Interviewer: The target is a bacterial DUF4440 domain-containing protein, with this sequence: MRLRVLEHQEDTEQTVRISGDTAVVTAKLWEKGIENGEPFDYTVWFSDTYVRTPAGWRYVFGQSSLPLPKSAQ

The starting nanobody, numbered sequentially along its chain, is: QVQLVESGGGLVQAGGSLRLSCAASGRTSISYVFAWFRQAPGKEREFVAAVFPLGYPIYADSVKGRFTISRDNAKNTVFLQMNSLKPEDTAVYYCAAGPPRGGGLSEDNFRYWGQGTQVTVSS

Backbone model:
């Protein structure tokens, strides 16, 4: 049984940066819903890093920030 | 909002092939992972394959080498090429979409889902 239900999941300010054989995709992500009976409503930045290989881009790393304060949202 | 519509399911003999499509519309994002899940009668929905924003694919062990996932960003469409099909592949196949969120591919990481398309593999 899943204990996390998403009501909203939207990203904005998407960017792709490519340097040689490395690409970084970033975006600001808003998620709202209920987890284990408790509401959540937060915005984070996330980044995903890819490296170019002969078979194409390979996802190698991802990280999200802590929730942003309301003034930064 | 994002809407996902699957197509391409059907009845096929074991050893055969099918190509599923998932058309995405609405406010899609370049940061989304697209994934296929499937649910056989009486079983829990299980992960099949996902494709990350820049085209990197991941597969469940049970389909690796037989299935190929791809995306056509110009058409906002995701494909699942299923080869060497087995009766065990019989299921309703669902398309899902959302940002990778730390690389997690569990079904509760995806907000947007299609209605599903039936794949039946007969012996």
């Amino acid at each position: 049984m899943r204990l996390r239900v998403l009501e909203h999941q939207e990203d904005t300010e998407q960017t792709v940066r490519i340097s040689g054989d490395t690409a970084v995709v970033t975006a600001k992500l808003w998620e709202k819903g209920i987890e284990n009976g408790e509401p959540f409503d937060y915005t984070v930045w996330f980044s995903d890093t890819y490296v170019r290989t002969p078979a194409g881009w390979r996802y190698v790393f991802g990280q999200s920030s802590l929730p942003l304060p309301k003034s930064a949202q | 909002q994002v809407q996902l519509v699957e197509s391409g399911g059907g009845l096929v003999q074991a050893g055969g092939s099918l190509r599923l499509s998932c058309a995405a519309s609405g406010r899609t994002s370049i940061s989304y992972v697209f994934a296929w899940f499937r649910q056989a009668p009486g079983k829990e929905r299980e992960f099949v394959a996902a494709v990350f924003p820049l085209g990197y694919p991941i597969y469940a062990d049970s389909v690796k080498g037989r299935f190929t996932i791809s995306r056509d960003n110009a058409k906002n469409t995701v494909f699942l090429q299923m080869n060497s099909l087995k009766p065990e592949d019989t299921a309703v196949y669902y398309c899902a979409a959302g940002p990778p969120r730390g690389g997690g591919l569990s079904e509760d990481n995806f907000r947007y889902w299609g209605q599903g398309t039936q794949v039946t593999v007969s012996s």

Designer: The structures and binding effects here, however plausible, are computed rather than measured.

Interviewer: The first round puts alanine in place of the binder's Arg111, a CDR3 residue that lies against and hydrogen-bonds to the target's Leu6, Glu7 and Gln9. Is binding predicted to improve or worsen?

Designer: To worsen. The variant has no reliable placement on the target, perhaps because alanine lacks the reach to follow that strand.

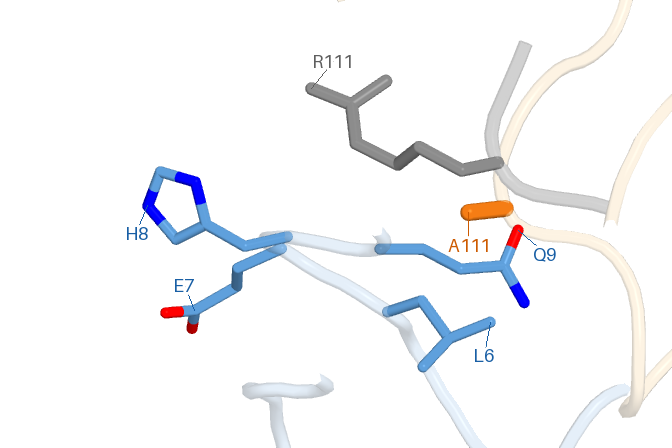
Alanine in place of Arg111 near target Leu6, Glu7, His8 and Gln9, with the old side chain gray, the new one orange and target residues blue. The close-ups each come from a single predicted structure, whose polar contacts are dashed; the text goes by what most predictions agree on, which may be fewer bonds.

Interviewer: How does tyrosine in place of Phe110, which only grazes the target's Leu6 and Gln9, stack up against the working design?

Designer: Behind it in predicted binding. Its position on the target is uncertain, so contacts can't explain why the added hydroxyl is unwelcome.

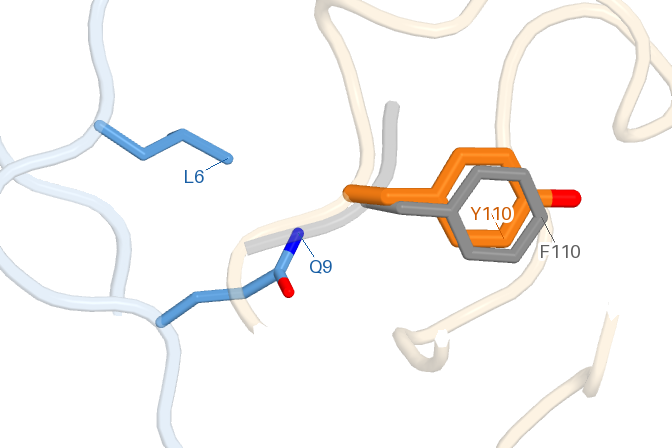
Tyrosine in place of Phe110, with target Leu6 and Gln9.

Interviewer: In CDR1, Ser31 hydrogen-bonds to the target's Asp11 and touches its Phe46. With proline there, would predicted binding get stronger?

Designer: No, it would weaken, and no dependable binding arrangement emerges. Proline removes the hydroxyl and constrains the backbone, which may not suit this loop.

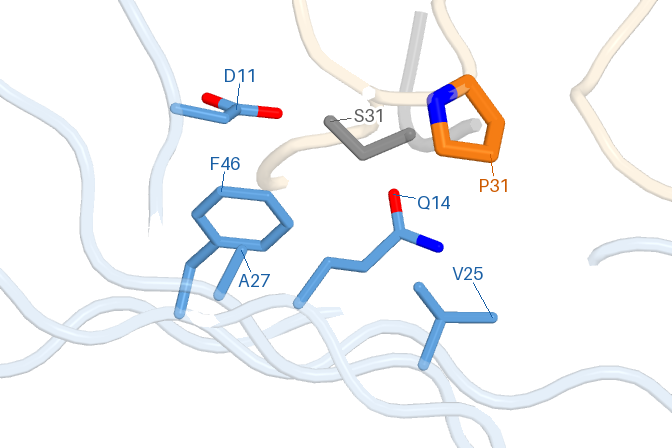
Proline in place of Ser31, with target Asp11, Gln14 and Phe46.

Interviewer: Take methionine in place of Ser31 with leucine in place of Arg111, residues that contact the target's Asp11 and Gln9 respectively. Better or worse?

Designer: Predicted binding is worse, with no trustworthy docked structure. Both side chains give up hydrogen-bonding groups, but I can't divide the blame.

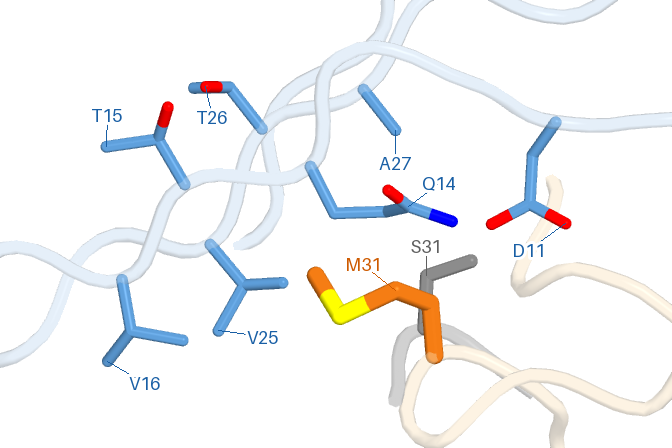
Methionine in place of Ser31, with target residues including Asp11, Gln14 and Val25.

Interviewer: How does tyrosine in place of Ser31 compare, at that same spot by the target's Asp11 and Phe46?

Designer: It trails the working design in predicted binding, and its placement is unresolved. Tyrosine retains a hydroxyl, but on a ring that may be too bulky here.

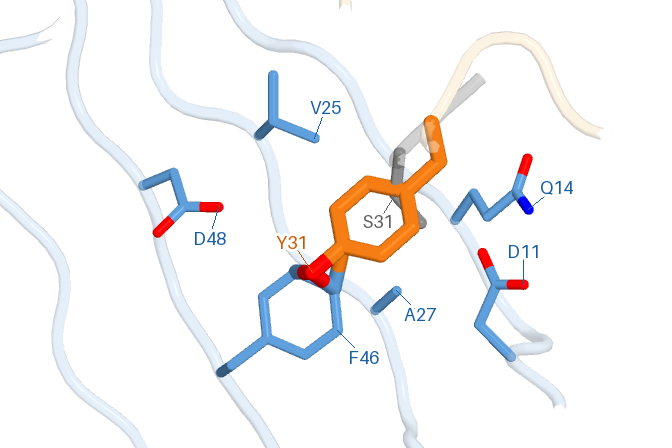
Tyrosine in place of Ser31, with target Asp11, Val25 and Phe46.

Interviewer: Suppose the binder carries tryptophan in place of Tyr32 and phenylalanine in place of Gly102. Tyr32 skims the target's Gln9 and Asp11, and Gly102 its Tyr59. Would binding strengthen?

Designer: Yes, in the prediction, and both edits enter the working design. Trp32 hydrogen-bonds to Asp11, while Phe102 rests against the target's Gln63 and Ser64. The binder's Pro53 gains a backbone hydrogen bond to target Tyr50, though its Tyr112 loses a bond to Gln9. Either larger side chain could help by reaching more surface, but neither is tested alone.

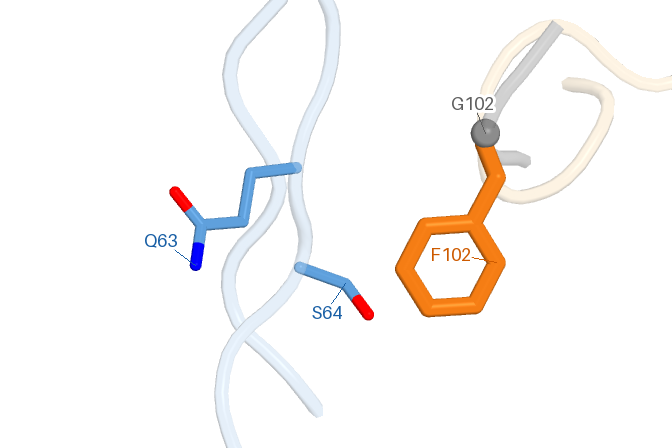
Phenylalanine in place of Gly102, with target Gln63 and Ser64.

Interviewer: Does valine in place of Ser31, which still contacts the target's Asp11 and Phe46, help or hurt?

Designer: It greatly improves predicted binding and is carried forward. Val31 nestles among the target's Asp11, Gln14, Val25, Ala27 and Phe46. Filling this partly hydrophobic pocket with a compact, branched group apparently outweighs losing the hydrogen bonds from serine and Pro53.

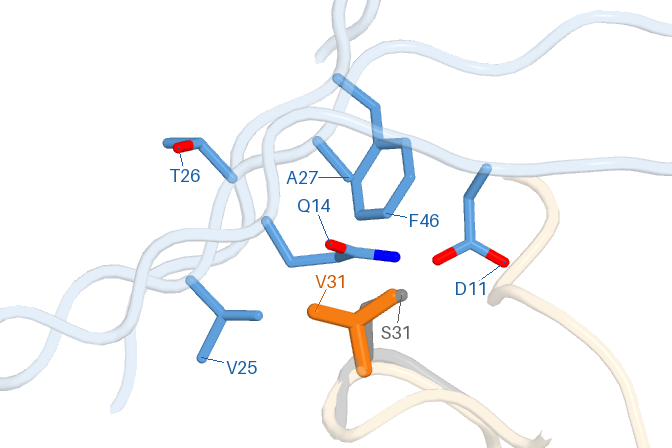
Valine in place of Ser31, with target Asp11, Gln14, Val25, Ala27 and Phe46.

Interviewer: Nearby, the binder's Ser29 hydrogen-bonds to the target's Asp11 and Gln14. Where does asparagine in its place stand against the working design?

Designer: Far behind in predicted binding. Asn29 keeps the Asp11 bond but merely touches Gln14, and Val31 loses contact with Asp11 and Ala27. The larger side chain may unseat valine.

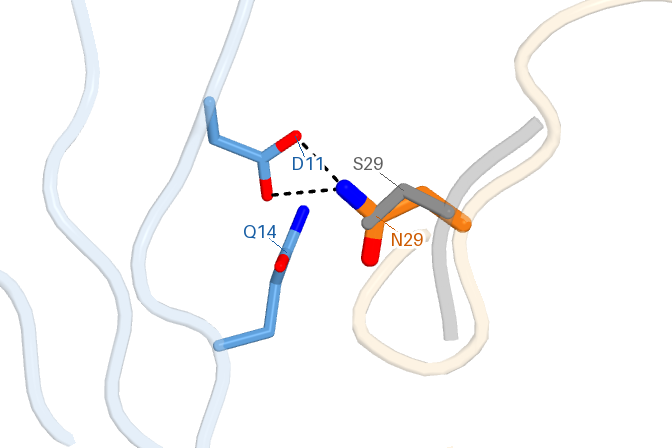
Asparagine in place of Ser29, with target Asp11 and Gln14.

Interviewer: Would phenylalanine in place of Val31, in the target pocket lined by Val25, Ala27 and Phe46, strengthen binding?

Designer: No, it is predicted to weaken sharply. Phe31 meets the target's Gln14, Val16 and Val25 but misses Asp11, Ala27 and Phe46. The binder's Ser29 loses both hydrogen bonds, and its Phe52 leaves target Tyr50. As with tyrosine, the ring seems too large.

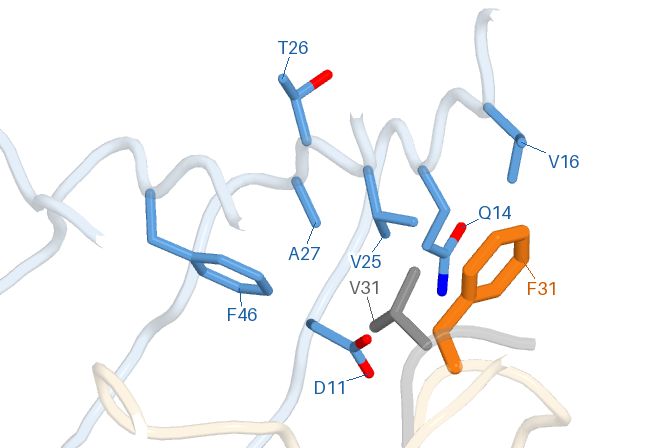
Phenylalanine in place of Val31, with target Gln14, Val16, Val25 and Phe46.

Interviewer: In CDR3, Pro99 sits against the target's Gln9, Leu29 and Phe46. Does isoleucine in its place improve or worsen things?

Designer: It improves predicted binding and joins the working design. Ile99 keeps the Leu29 and Phe46 contacts, reaches Asp11 and forms a backbone hydrogen bond to Gln9, although Ser29 loses its bond to Gln14. Unlike proline, isoleucine has a backbone NH to donate, which may explain the gain.

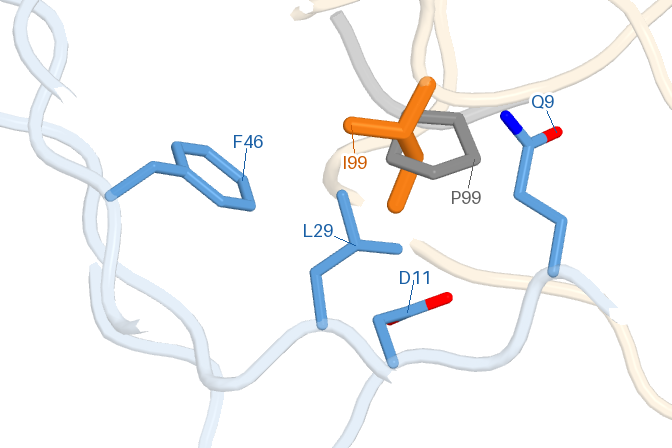
Isoleucine in place of Pro99, with target Gln9, Asp11, Leu29 and Phe46.

Interviewer: Arg111 now runs along the target from Leu6 to Gln9, hydrogen-bonding to Glu7 and Gln9. How does alanine in its place compare on this background?

Designer: It comes out behind in predicted binding. Ala111 touches only Leu6 and Gln9, without those bonds, and the binder's Arg101 loses its salt bridge to target Asp48. New contacts elsewhere don't appear to make up for arginine's length and polar groups.

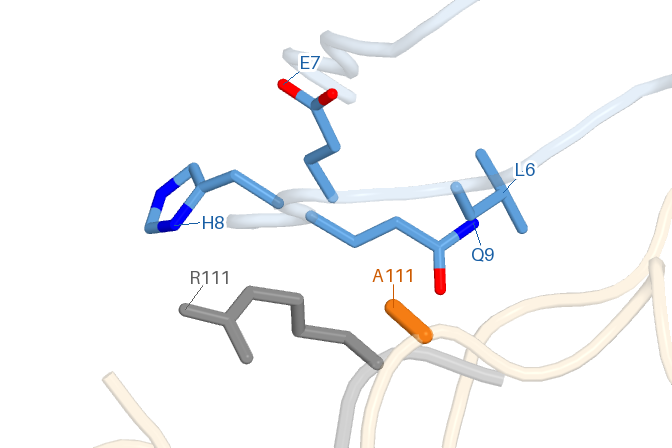
Alanine in place of Arg111, with target Leu6, Glu7, His8 and Gln9.

Interviewer: The binder's Asp108 leans on the target's Arg4. With glutamate in its place, would binding get stronger?

Designer: No, it is expected to stay about the same, so aspartate remains. Glu108 also touches Arg4, and with the charge preserved, the extra length seems immaterial.

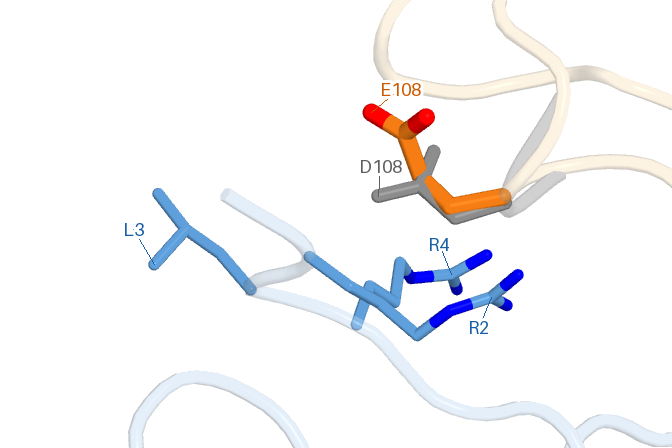
Glutamate in place of Asp108, with target Arg2, Leu3 and Arg4.

Interviewer: Is valine in place of Ile99, which contacts the target's Gln9, Asp11, Leu29 and Phe46, better or worse?

Designer: Neither; the prediction looks neutral, and isoleucine stays. Val99 makes the same contacts, including the backbone bond, and Ser29 regains its bond to Gln14. Either branched residue seems to supply what proline lacks.

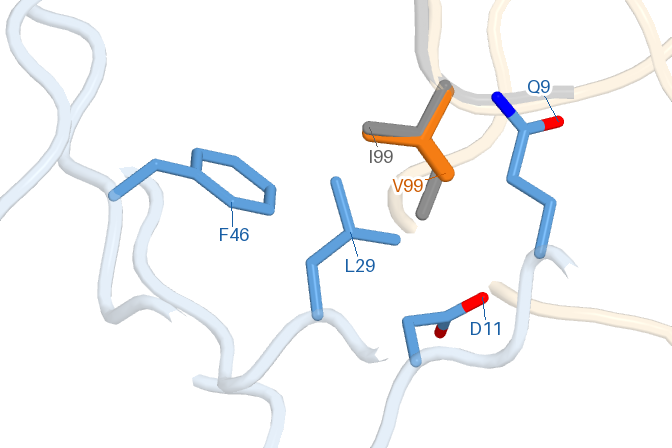
Valine in place of Ile99, with target Gln9, Asp11, Leu29 and Phe46.

Interviewer: In CDR2, Pro53 just brushes the target's Tyr50. How does asparagine in its place stack up?

Designer: Far behind the working design in predicted binding. Asn53 finds no lasting contact, and the binder's Leu54 and Val31 lose hold of target Val25 and Gln14 respectively, though Asp108 gains a salt bridge to target Arg2. Proline's rigidity probably positions its neighbours.

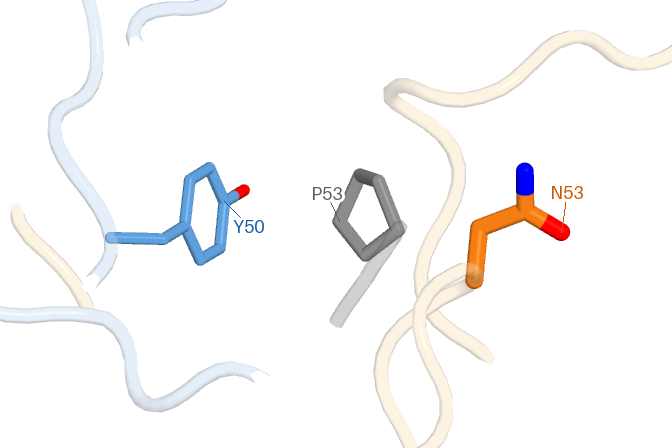
Asparagine in place of Pro53, with target Tyr50.

Interviewer: The binder's Tyr112 has only a glancing contact with the target's Gln9. Would serine in its place strengthen binding?

Designer: No, predicted binding drops steeply. Ser112 makes no stable contact, and the binder's Asn109 and Arg111 both lose their backbone hydrogen bonds to Gln9. The aromatic ring may brace this stretch of CDR3.

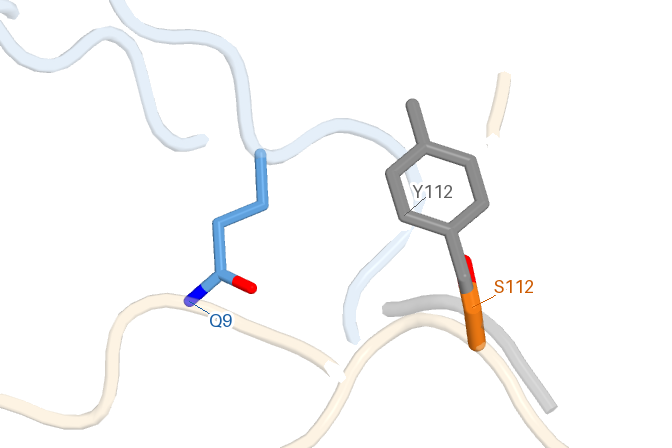
Serine in place of Tyr112, with target Gln9.

Interviewer: Consider threonine in place of Ile58, which has no consistent target contact, together with glutamate in place of Asp108, beside target Arg4. Does the pair help or hurt?

Designer: Neither, by the prediction, and it isn't adopted. Thr58 also stays clear of the target and Glu108 still meets Arg4, so the interface presumably changes little.

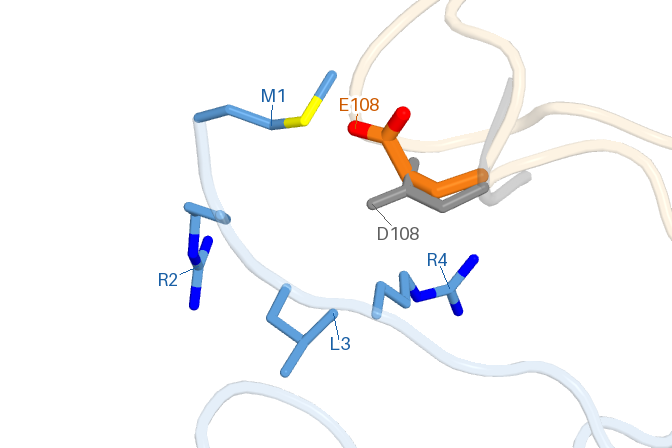
Glutamate in place of Asp108, with target residues including Arg2 and Arg4.

Interviewer: How does tyrosine in place of the binder's Arg27, which hardly reaches the target's Asp11, compare with the working design?

Designer: Roughly level in predicted binding, so arginine stays. Tyr27 hydrogen-bonds to the target's Gln14, but a bond at the rim may be worth little when water can do the same job.

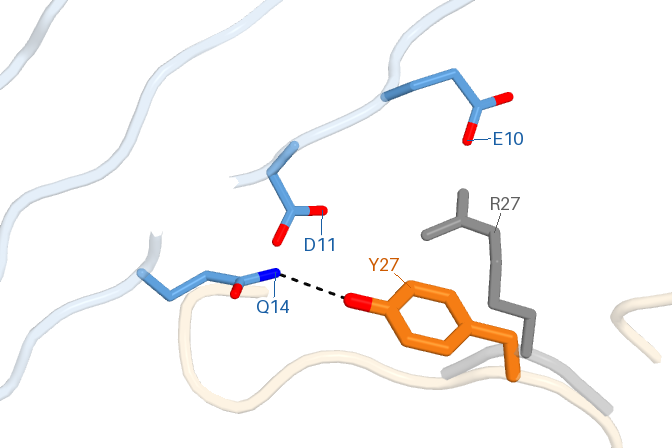
Tyrosine in place of Arg27, with target Glu10, Asp11 and Gln14.

Interviewer: Which design is best overall?

Designer: The one carrying Val31, Trp32, Ile99 and Phe102. It is predicted to bind far better than the start, with a confidently modelled interface. Its sequence is: QVQLVESGGGLVQAGGSLRLSCAASGRTSIVWVFAWFRQAPGKEREFVAAVFPLGYPIYADSVKGRFTISRDNAKNTVFLQMNSLKPEDTAVYYCAAGIPRFGGLSEDNFRYWGQGTQVTVSS

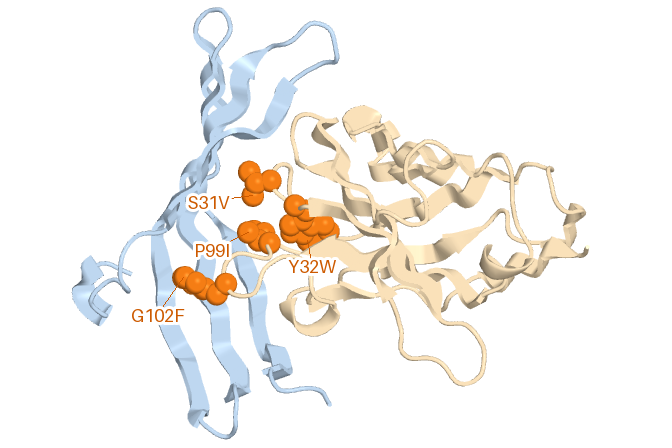
The whole final complex, with the target pale blue, the binder pale orange and side chains that differ from the start as orange spheres.

Interviewer: What does this target want from a binder?

Designer: The predictions favor compact, branched hydrophobic side chains around the target's Phe46: valine at binder position 31, and isoleucine or valine at 99, where the backbone also bonds to target Gln9. They favor hydrogen bonds to target Asp11 from a small Ser29 and from Trp32. That tryptophan is supported only as a pair with Phe102, which is not among the main contacts in the final model.

Along the target strand from Leu6 to Gln9, they favor a long, polar Arg111, whose backbone joins Asn109's in bonding to Gln9. Either acidic residue serves at binder position 108. The binder's Phe52, Leu54 and Tyr56 cover the target's aromatic patch of Tyr50, Trp57 and Tyr59, and its Arg101 pairs with target Asp48, though no round varies those four.

The predictions argue against aromatic rings or proline at binder position 31, asparagine at 29 and shortening Arg111. They also favor keeping Pro53, Phe110 and Tyr112, which have little direct contact with the target but may hold the binding loops in shape.